The site on this DUF2007 domain-containing protein from Rhodospirillales poses a mixed problem: an antibody Fv has to cover a hydrophobic helix bearing a tryptophan while accommodating the charged, mostly acidic residues around it. All structures and changes in binding reported here were computed, not measured.

Target: MKELLRTTDPVRLSWLLALLTDAGIEGIVLDTHTSILEGSIGAIPRRLMVAEEDHAAACRLLRDAGEELGA

Starting Fv: VH: QVQLVQSGAEVKKPGSSVKVSCKASGGSISDDIISWVRQAPGQGLEWMGWIFLSRRLINYAQKFQGRVIITADESSNTAYMELNSLKSEDTAVYYCAKLTFYLKEIGGKTTLTTDDIWGQGTMVTVSS VL: DIVLTQTPLSLPVSLGDQASISCRSSQSDLKKKGSNRLHWYLQKPGQSPKLLIYKVSNRASGVPDRFSGSGSGTDFTLKISRVEAEDLGVYFCSQFRITLGSTFGAGTKLELK

Predicted complex (target, then binder):
Amino acid sequence: MKELLRTTDPVRLSWLLALLTDAGIEGIVLDTHTSILEGSIGAIPRRLMVAEEDHAAACRLLRDAGEELGA
Amino acid sequence: QVQLVQSGAEVKKPGSSVKVSCKASGGSISDDIISWVRQAPGQGLEWMGWIFLSRRLINYAQKFQGRVIITADESSNTAYMELNSLKSEDTAVYYCAKLTFYLKEIGGKTTLTTDDIWGQGTMVTVSS
Amino acid sequence: DIVLTQTPLSLPVSLGDQASISCRSSQSDLKKKGSNRLHWYLQKPGQSPKLLIYKVSNRASGVPDRFSGSGSGTDFTLKISRVEAEDLGVYFCSQFRITLGSTFGAGTKLELK
């Protein structure tokens, strides 16, 4: 699995998953298990991940949709 | 609870335009897709276009490209669909629908969930 | 362009019957894995459409267990295990594509014999 981006914004994350699903690309969200502790801030970033073979296509898809990707 | 309330029925002449409003209560129109779908009498559903205001995205069905204008006003929490150059074939009930995508934890896995809310519909009759 | 073909277009039933409605897509929504974007709607007489099943097999909030969806690739099925009076109306399959918009089947009218 390879990372596309990190975000703390659940609305953005759900939208990006919808875009990937529309294109037939499976996206996986990581760090949900480590971000929810009693007293934790809900601002811990979640990682949007795809299979390595899908990463280039997913990056093109998201950039064509106007999304800003990190490194 | 989110509700969508549409403007009242209209009777129009061929060649004129109609603008249907769709006001949301209990939620914001800017953070979801607002889709427009019509249904001619006794017919199926036909998608016209959608707007995602916070993303500044608009998408029109090819059939309506050039005749339909979809807009939204965040301050009034209202979306609009304007259909120009009306023909008798445009006689239909016009619906707005708010499509929501959100994340849900199911079995320890984060899953994309879809929900929607439809307005009550607006009858537009185009006749001479 | 994606075409959704529903069969049958009319399905006369008696209350208590099992009902089965088919939807065939001209193109596969998903070729490999992940969830299909195929949904089912019910439009009761005089009402707006209401989401019934999303992503092939997931019941929307408040939808009874007697509704189930299945399928993959191009072939999808909605089943009602025991038809009740409140289930009468027109059923539409739908495929939402962000880049292509929504596509709807022509509908299947579930009606009393």

Numbering is sequential along each chain. Binder residues are marked VH or VL, and unmarked residues are the target's. Each mutant was built on, and compared with, the best design so far, called the incumbent.

## Mutant 1

The edits were VH D31N, VH F52N and VL K33N. VH Asp31 had no steady contact, VH Phe52 lay against Trp15, and VL Lys33 formed a salt bridge with Glu26. Predicted classification: affinity-enhancing. The mutant became the incumbent.

VH Asn31 reached Val11, VH Asn52 only grazed Trp15, and VL Asn33 touched Glu26 without the bridge. Elsewhere, VH Phe101 met Trp15 and VL Lys32 paired with Glu53. These gains may have outweighed the losses, though no single edit could be credited.

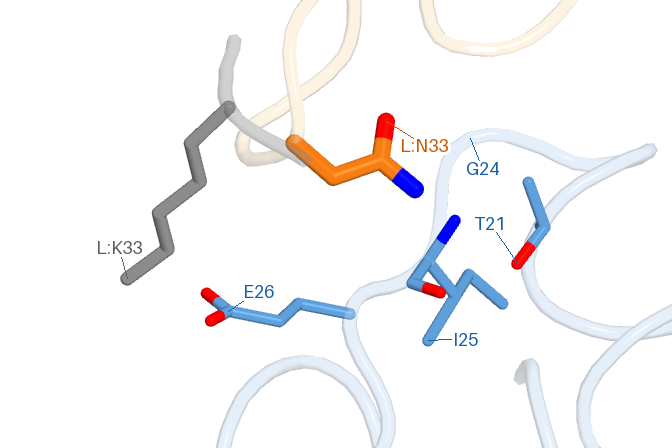
VL K33N (old side chain gray, new orange) near Thr21, Gly24, Ile25 and Glu26 of the target (blue). The close-ups each come from a single predicted structure, whose polar contacts are dashed; the discussion ignores those that don't recur across predictions.

## Mutant 2

VL K32Y replaced a lysine bridging to Glu53 and Asp54, and VL T99R a threonine grazing Asp22. Computed for the pair: essentially unaltered binding. The incumbent stayed.

VL Tyr32 lay along Gly24, Ile25 and Glu26, while VL Arg99 brushed Asp22 and Ala65. The new packing perhaps offset the lost bridges and the lost contacts of VL Lys31 and VL Asn33.

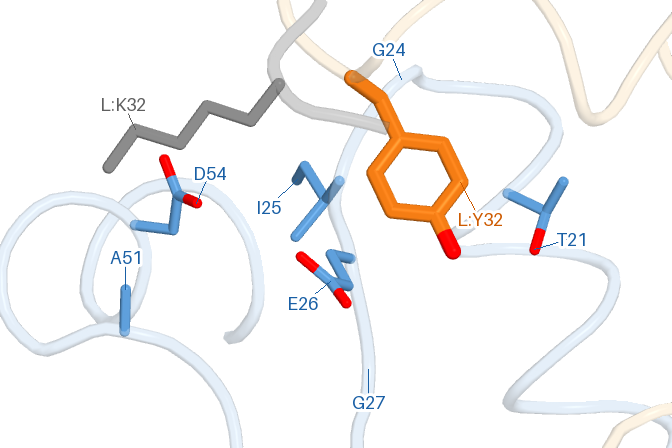
VL K32Y with Gly24, Ile25, Glu26 and Asp54.

## Mutant 3

VH N52Y and VH L57S altered two neighbours of Trp15. VL I98H replaced a residue that contacted Trp15, Ala18, Leu19 and Asp22, with a backbone hydrogen bond to the last. After these edits, the binder was expected to bind far more loosely, and they were dropped.

No reliable complex emerged. Trading two aliphatic side chains for polar ones plausibly spoiled the hydrophobic cover of the helix.

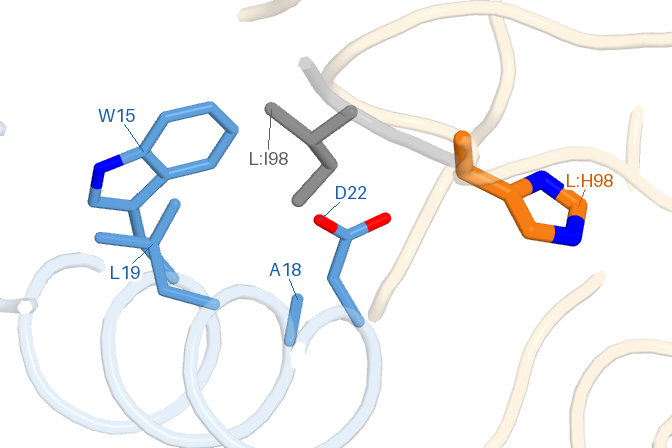
VL I98H, laid onto the incumbent's pose, with Trp15, Ala18, Leu19 and Asp22.

## Mutant 4

VH I33V shortened a side chain on Trp15, and VH L112I reshaped one on Ser14, Leu17 and Ala18. With both introduced, predicted affinity fell, so the incumbent stood.

VH Val33 still touched Trp15, but VH Ile112 lost Ser14. VL Arg97 gained Asp22, while VL Lys32 lost Glu53. Shape therefore seemed to matter as well as hydrophobicity.

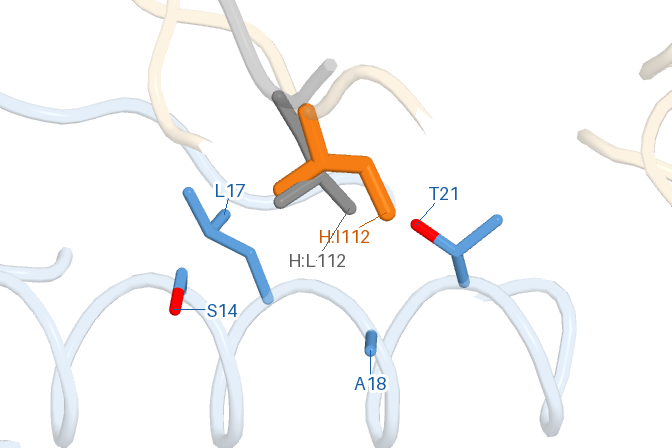
VH L112I with Ser14, Leu17, Ala18 and Thr21.

## Mutant 5

VL N33K restored lysine where asparagine touched Glu26, and VL V56N changed a residue without steady contact. Introduced into this binder, they were a neutral change for predicted binding and were not kept.

VL Lys33 bridged to Glu26 and touched Gly24, and VL Asn56 stayed clear. VL Lys32 lost both its bridges, suggesting that charge pairs were merely exchanged.

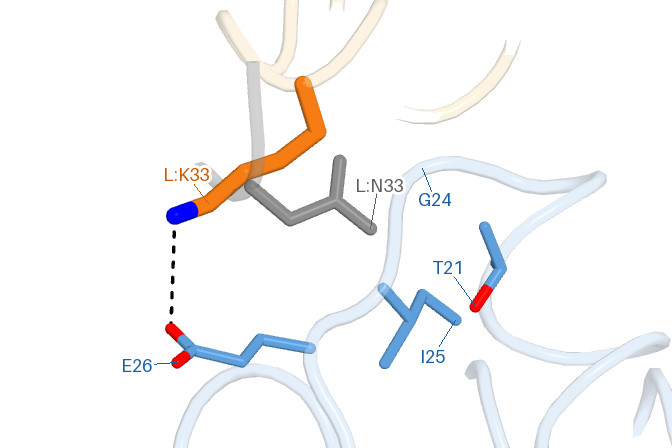
VL N33K with Thr21, Gly24, Ile25 and Glu26.

## Mutant 6

VH N52W and VL T99N replaced marginal contacts with Trp15 and Asp22, respectively, and VL K31D a lysine resting on Gly24. Predicted classification: strongly affinity-reducing. The mutant was discarded.

The binder could not be placed with confidence. Crowding by the new tryptophan was one possible cause.

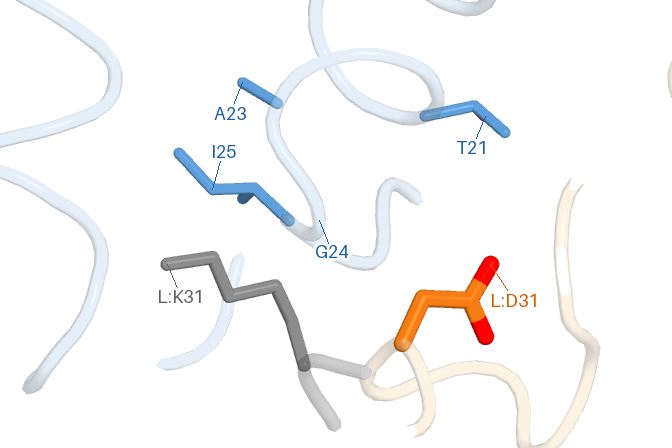
VL K31D with Thr21, Ala23, Gly24 and Ile25.

## Mutant 7

VH T111V and VH D116E changed two CDR-H3 residues that lacked steady target contact. Computed for these edits: tighter binding. Both were carried forward.

Neither new residue engaged the target, so the contacts did not explain the gain.

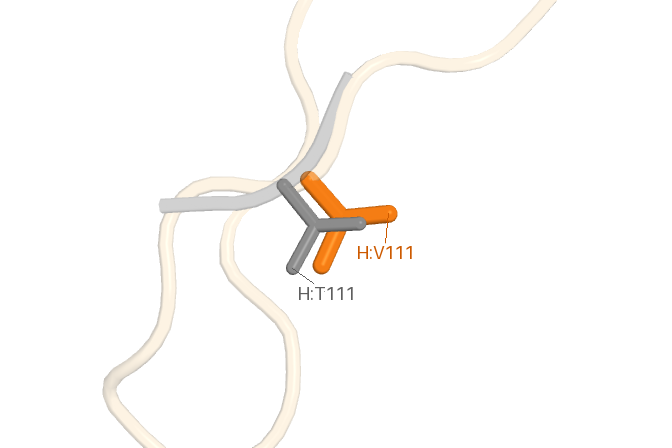
VH T111V, with no target residue close enough to draw.

## Mutant 8

VH I33F enlarged a side chain on Trp15, and VL R97F replaced one skimming Asp22. After these edits, the modelled binder likely bound more loosely, and the incumbent remained.

Both phenylalanines retained those contacts, and VL Arg37 hydrogen-bonded to the Thr21 backbone. However, VH Phe101 lost its packing against Ser14 and Trp15, and VL Lys32 its Asp54 bridge. An extra ring beside Trp15 may have displaced VH Phe101.

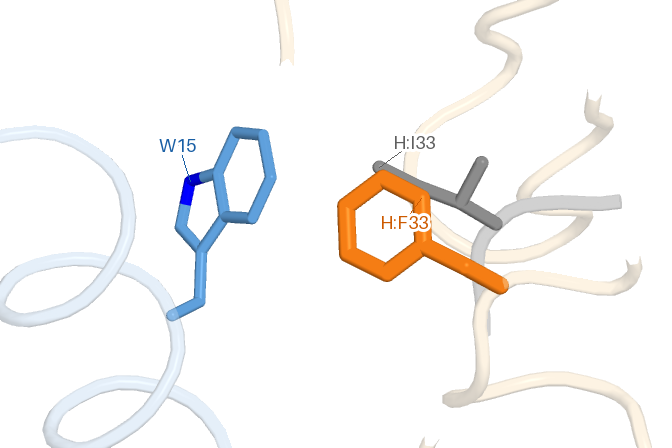
VH I33F beside Trp15.

## Mutant 9

VH R55Y, VL R97Y and VL I98Y replaced, respectively, a Trp15 contact, a faint Asp22 contact and the isoleucine spanning Trp15 to Asp22. With the tyrosines introduced, predicted affinity fell sharply, and none was kept.

There was no trustworthy pose to inspect. The rings may have been too bulky, particularly in the isoleucine's place.

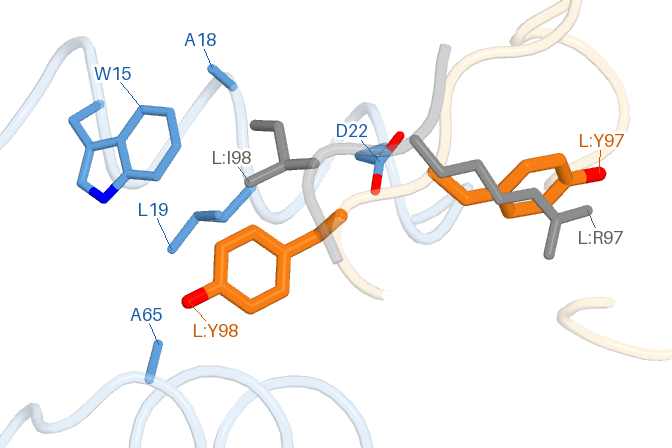
VL I98Y and VL R97Y with Trp15, Ala18, Leu19, Asp22 and Ala65.

## Mutant 10

VL K32H removed the partner of Glu53 and Asp54, and VL T99R the threonine brushing Asp22. Together they were a neutral change for computed binding, leaving the incumbent in place.

VL His32 touched Gly24 and hydrogen-bonded to its backbone, perhaps compensating for the bridges. VL Arg99 hardly reached Asp22.

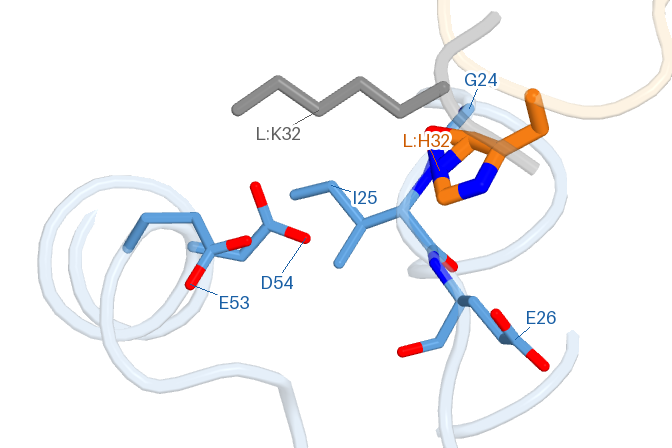
VL K32H with Gly24, Ile25, Glu26, Glu53 and Asp54.

## Mutant 11

VH R55W replaced the arginine against Trp15, and VL K32N the lysine paired with Glu53 and Asp54. Predicted classification: strongly affinity-reducing. Neither edit was retained.

No dependable binding geometry was found. Since earlier mutants had tolerated losing that lysine, the bulky tryptophan was the likelier cause, although it was not tested alone.

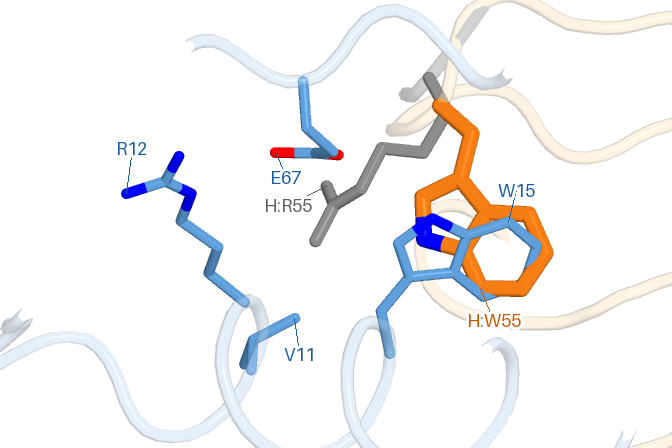
VH R55W, laid onto the incumbent's pose, with Val11, Arg12, Trp15 and Glu67.

## Mutant 12

VH T113G and VL T99S trimmed two threonines, the first without steady contact and the second just reaching Asp22. Computed for the pair: tighter binding. This became the incumbent.

Contacts at both positions were unchanged, but VH Leu103 gained Pro10. Glycine may have let CDR-H3 settle closer, though the serine could also have contributed.

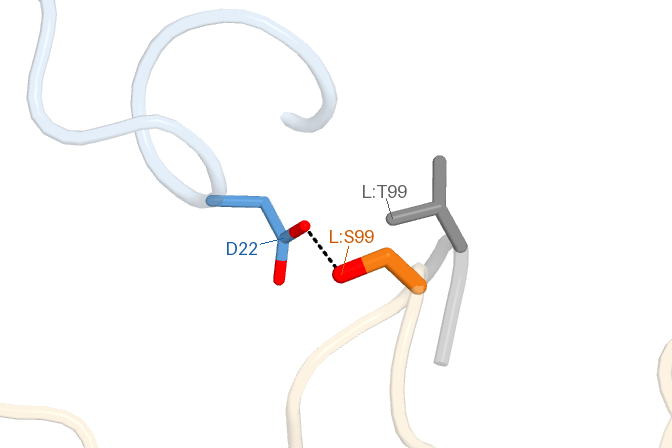
VL T99S beside Asp22.

## Mutant 13

VH E105D shortened the salt-bridge partner of Arg46, VL K32G removed that of Glu53 and Asp54, and VL I98G removed the side chain on Trp15, Ala18, Leu19 and Asp22. After these edits, the binder was predicted to bind far more loosely, and the incumbent stayed.

The pose was uncertain. Losing hydrophobic packing and charge pairing together probably left too little to hold the target.

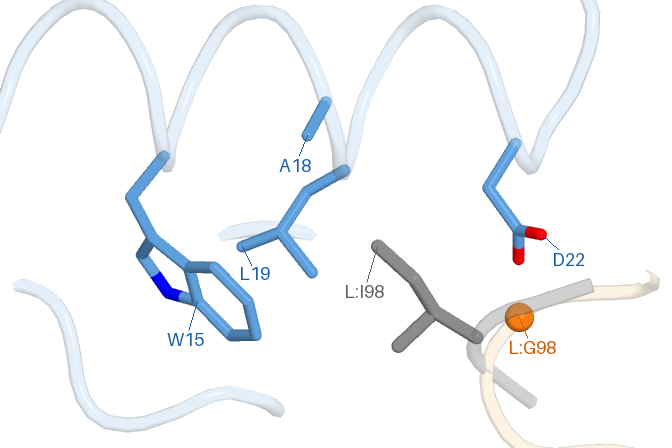
VL I98G, laid onto the incumbent's pose, with Trp15, Ala18, Leu19 and Asp22.

## Mutant 14

VH F101L changed a residue covering Ser14, Trp15 and Ala18, with a backbone hydrogen bond to Ser14. VL R37D changed one that touched Asp22 and hydrogen-bonded to the Thr21 backbone. With these introduced, modelled affinity fell, and both were dropped.

VH Leu101 held Trp15 and Ala18 but lost Ser14, and VL Asp37 made no steady contact. Either loss could have been responsible, as could repulsion from Asp22.

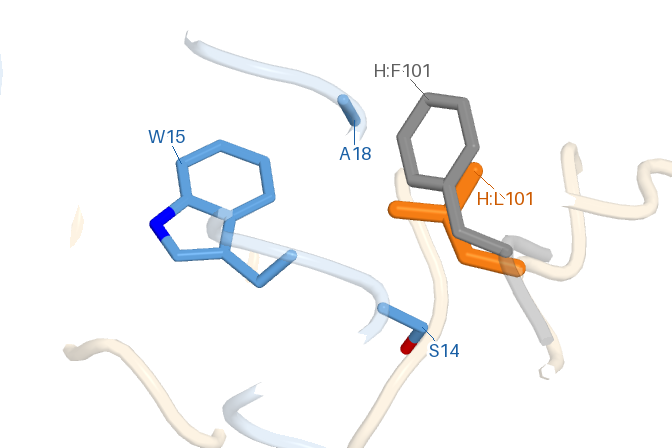
VH F101L with Ser14, Trp15 and Ala18.

## Mutant 15

VH I33F and VH R55E altered two Trp15 contacts, the arginine also bridging to Glu67. VH L103M changed a residue on Pro10, Leu13 and Ser14. Introduced together, they were a large setback for predicted binding and were discarded.

No convincing complex was obtained. The glutamate may have repelled Glu67, adding to the crowding suspected in mutant 8.

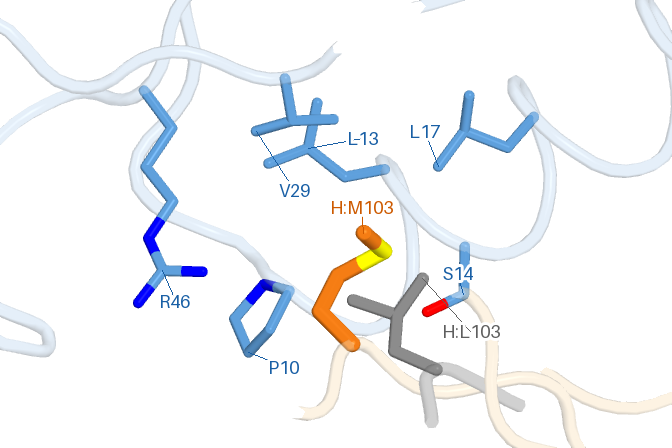
VH L103M with Pro10, Leu13, Ser14, Leu17, Val29 and Arg46.

## Mutant 16

VH F101Y added a hydroxyl to the ring on Ser14, Trp15 and Ala18, and VL K31D reversed a charge against Gly24. Predicted classification: affinity-enhancing. Both edits were kept.

Both residues preserved their contacts, and VH Arg55 now lay against Arg12 despite their like charges, which offered no clear explanation. Still, the result suggested that VL K31D alone had not caused the drop in mutant 6.

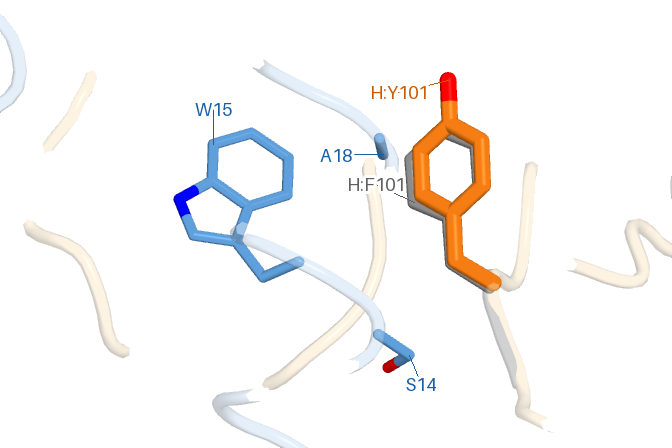
VH F101Y with Ser14, Trp15 and Ala18.

## Final design

Mutant 16 was the best overall, carrying VH D31N, F52N, F101Y, T111V, T113G and D116E, and VL K31D, K33N and T99S. It was predicted to bind far better than the start, with moderate confidence in its interface.

Final Fv: VH: QVQLVQSGAEVKKPGSSVKVSCKASGGSISNDIISWVRQAPGQGLEWMGWINLSRRLINYAQKFQGRVIITADESSNTAYMELNSLKSEDTAVYYCAKLTYYLKEIGGKTVLGTDEIWGQGTMVTVSS VL: DIVLTQTPLSLPVSLGDQASISCRSSQSDLDKNGSNRLHWYLQKPGQSPKLLIYKVSNRASGVPDRFSGSGSGTDFTLKISRVEAEDLGVYFCSQFRISLGSTFGAGTKLELK

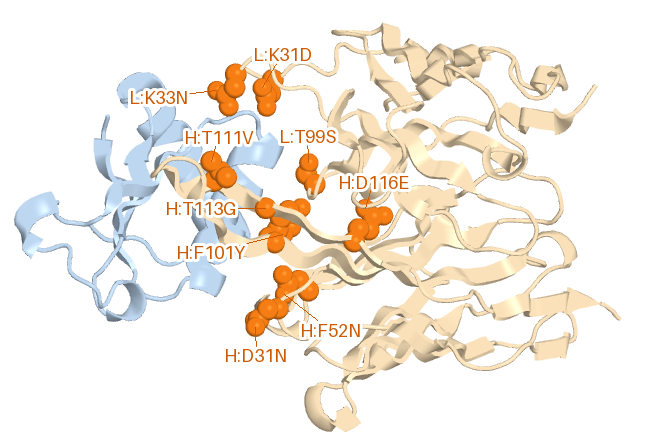
The final complex, with the target pale blue, the binder pale orange and side chains differing from the start as orange spheres.

The predictions favored closely fitted hydrophobic cover of the helix around Trp15 and Ala18. This came from aliphatic VH Ile33, VH Leu57, VH Leu103, VH Leu112 and VL Ile98, with an aromatic ring at VH 101. Around it, they favored keeping VH Arg55 by Trp15 and Glu67, VH Glu105 by Arg46, and VL Arg37 by the Thr21 backbone. VL 32, VL 33 and VL 99 tolerated some variation, and gains also accompanied edits to CDR-H3 residues outside the interface.

Edits always came in groups, so individual blame remained an inference. With that caveat, the predictions argued against replacing VL Ile98 or VH Arg55, resizing VH Ile33, putting tyrosine or tryptophan at VH 52, and placing an acid at VL 37.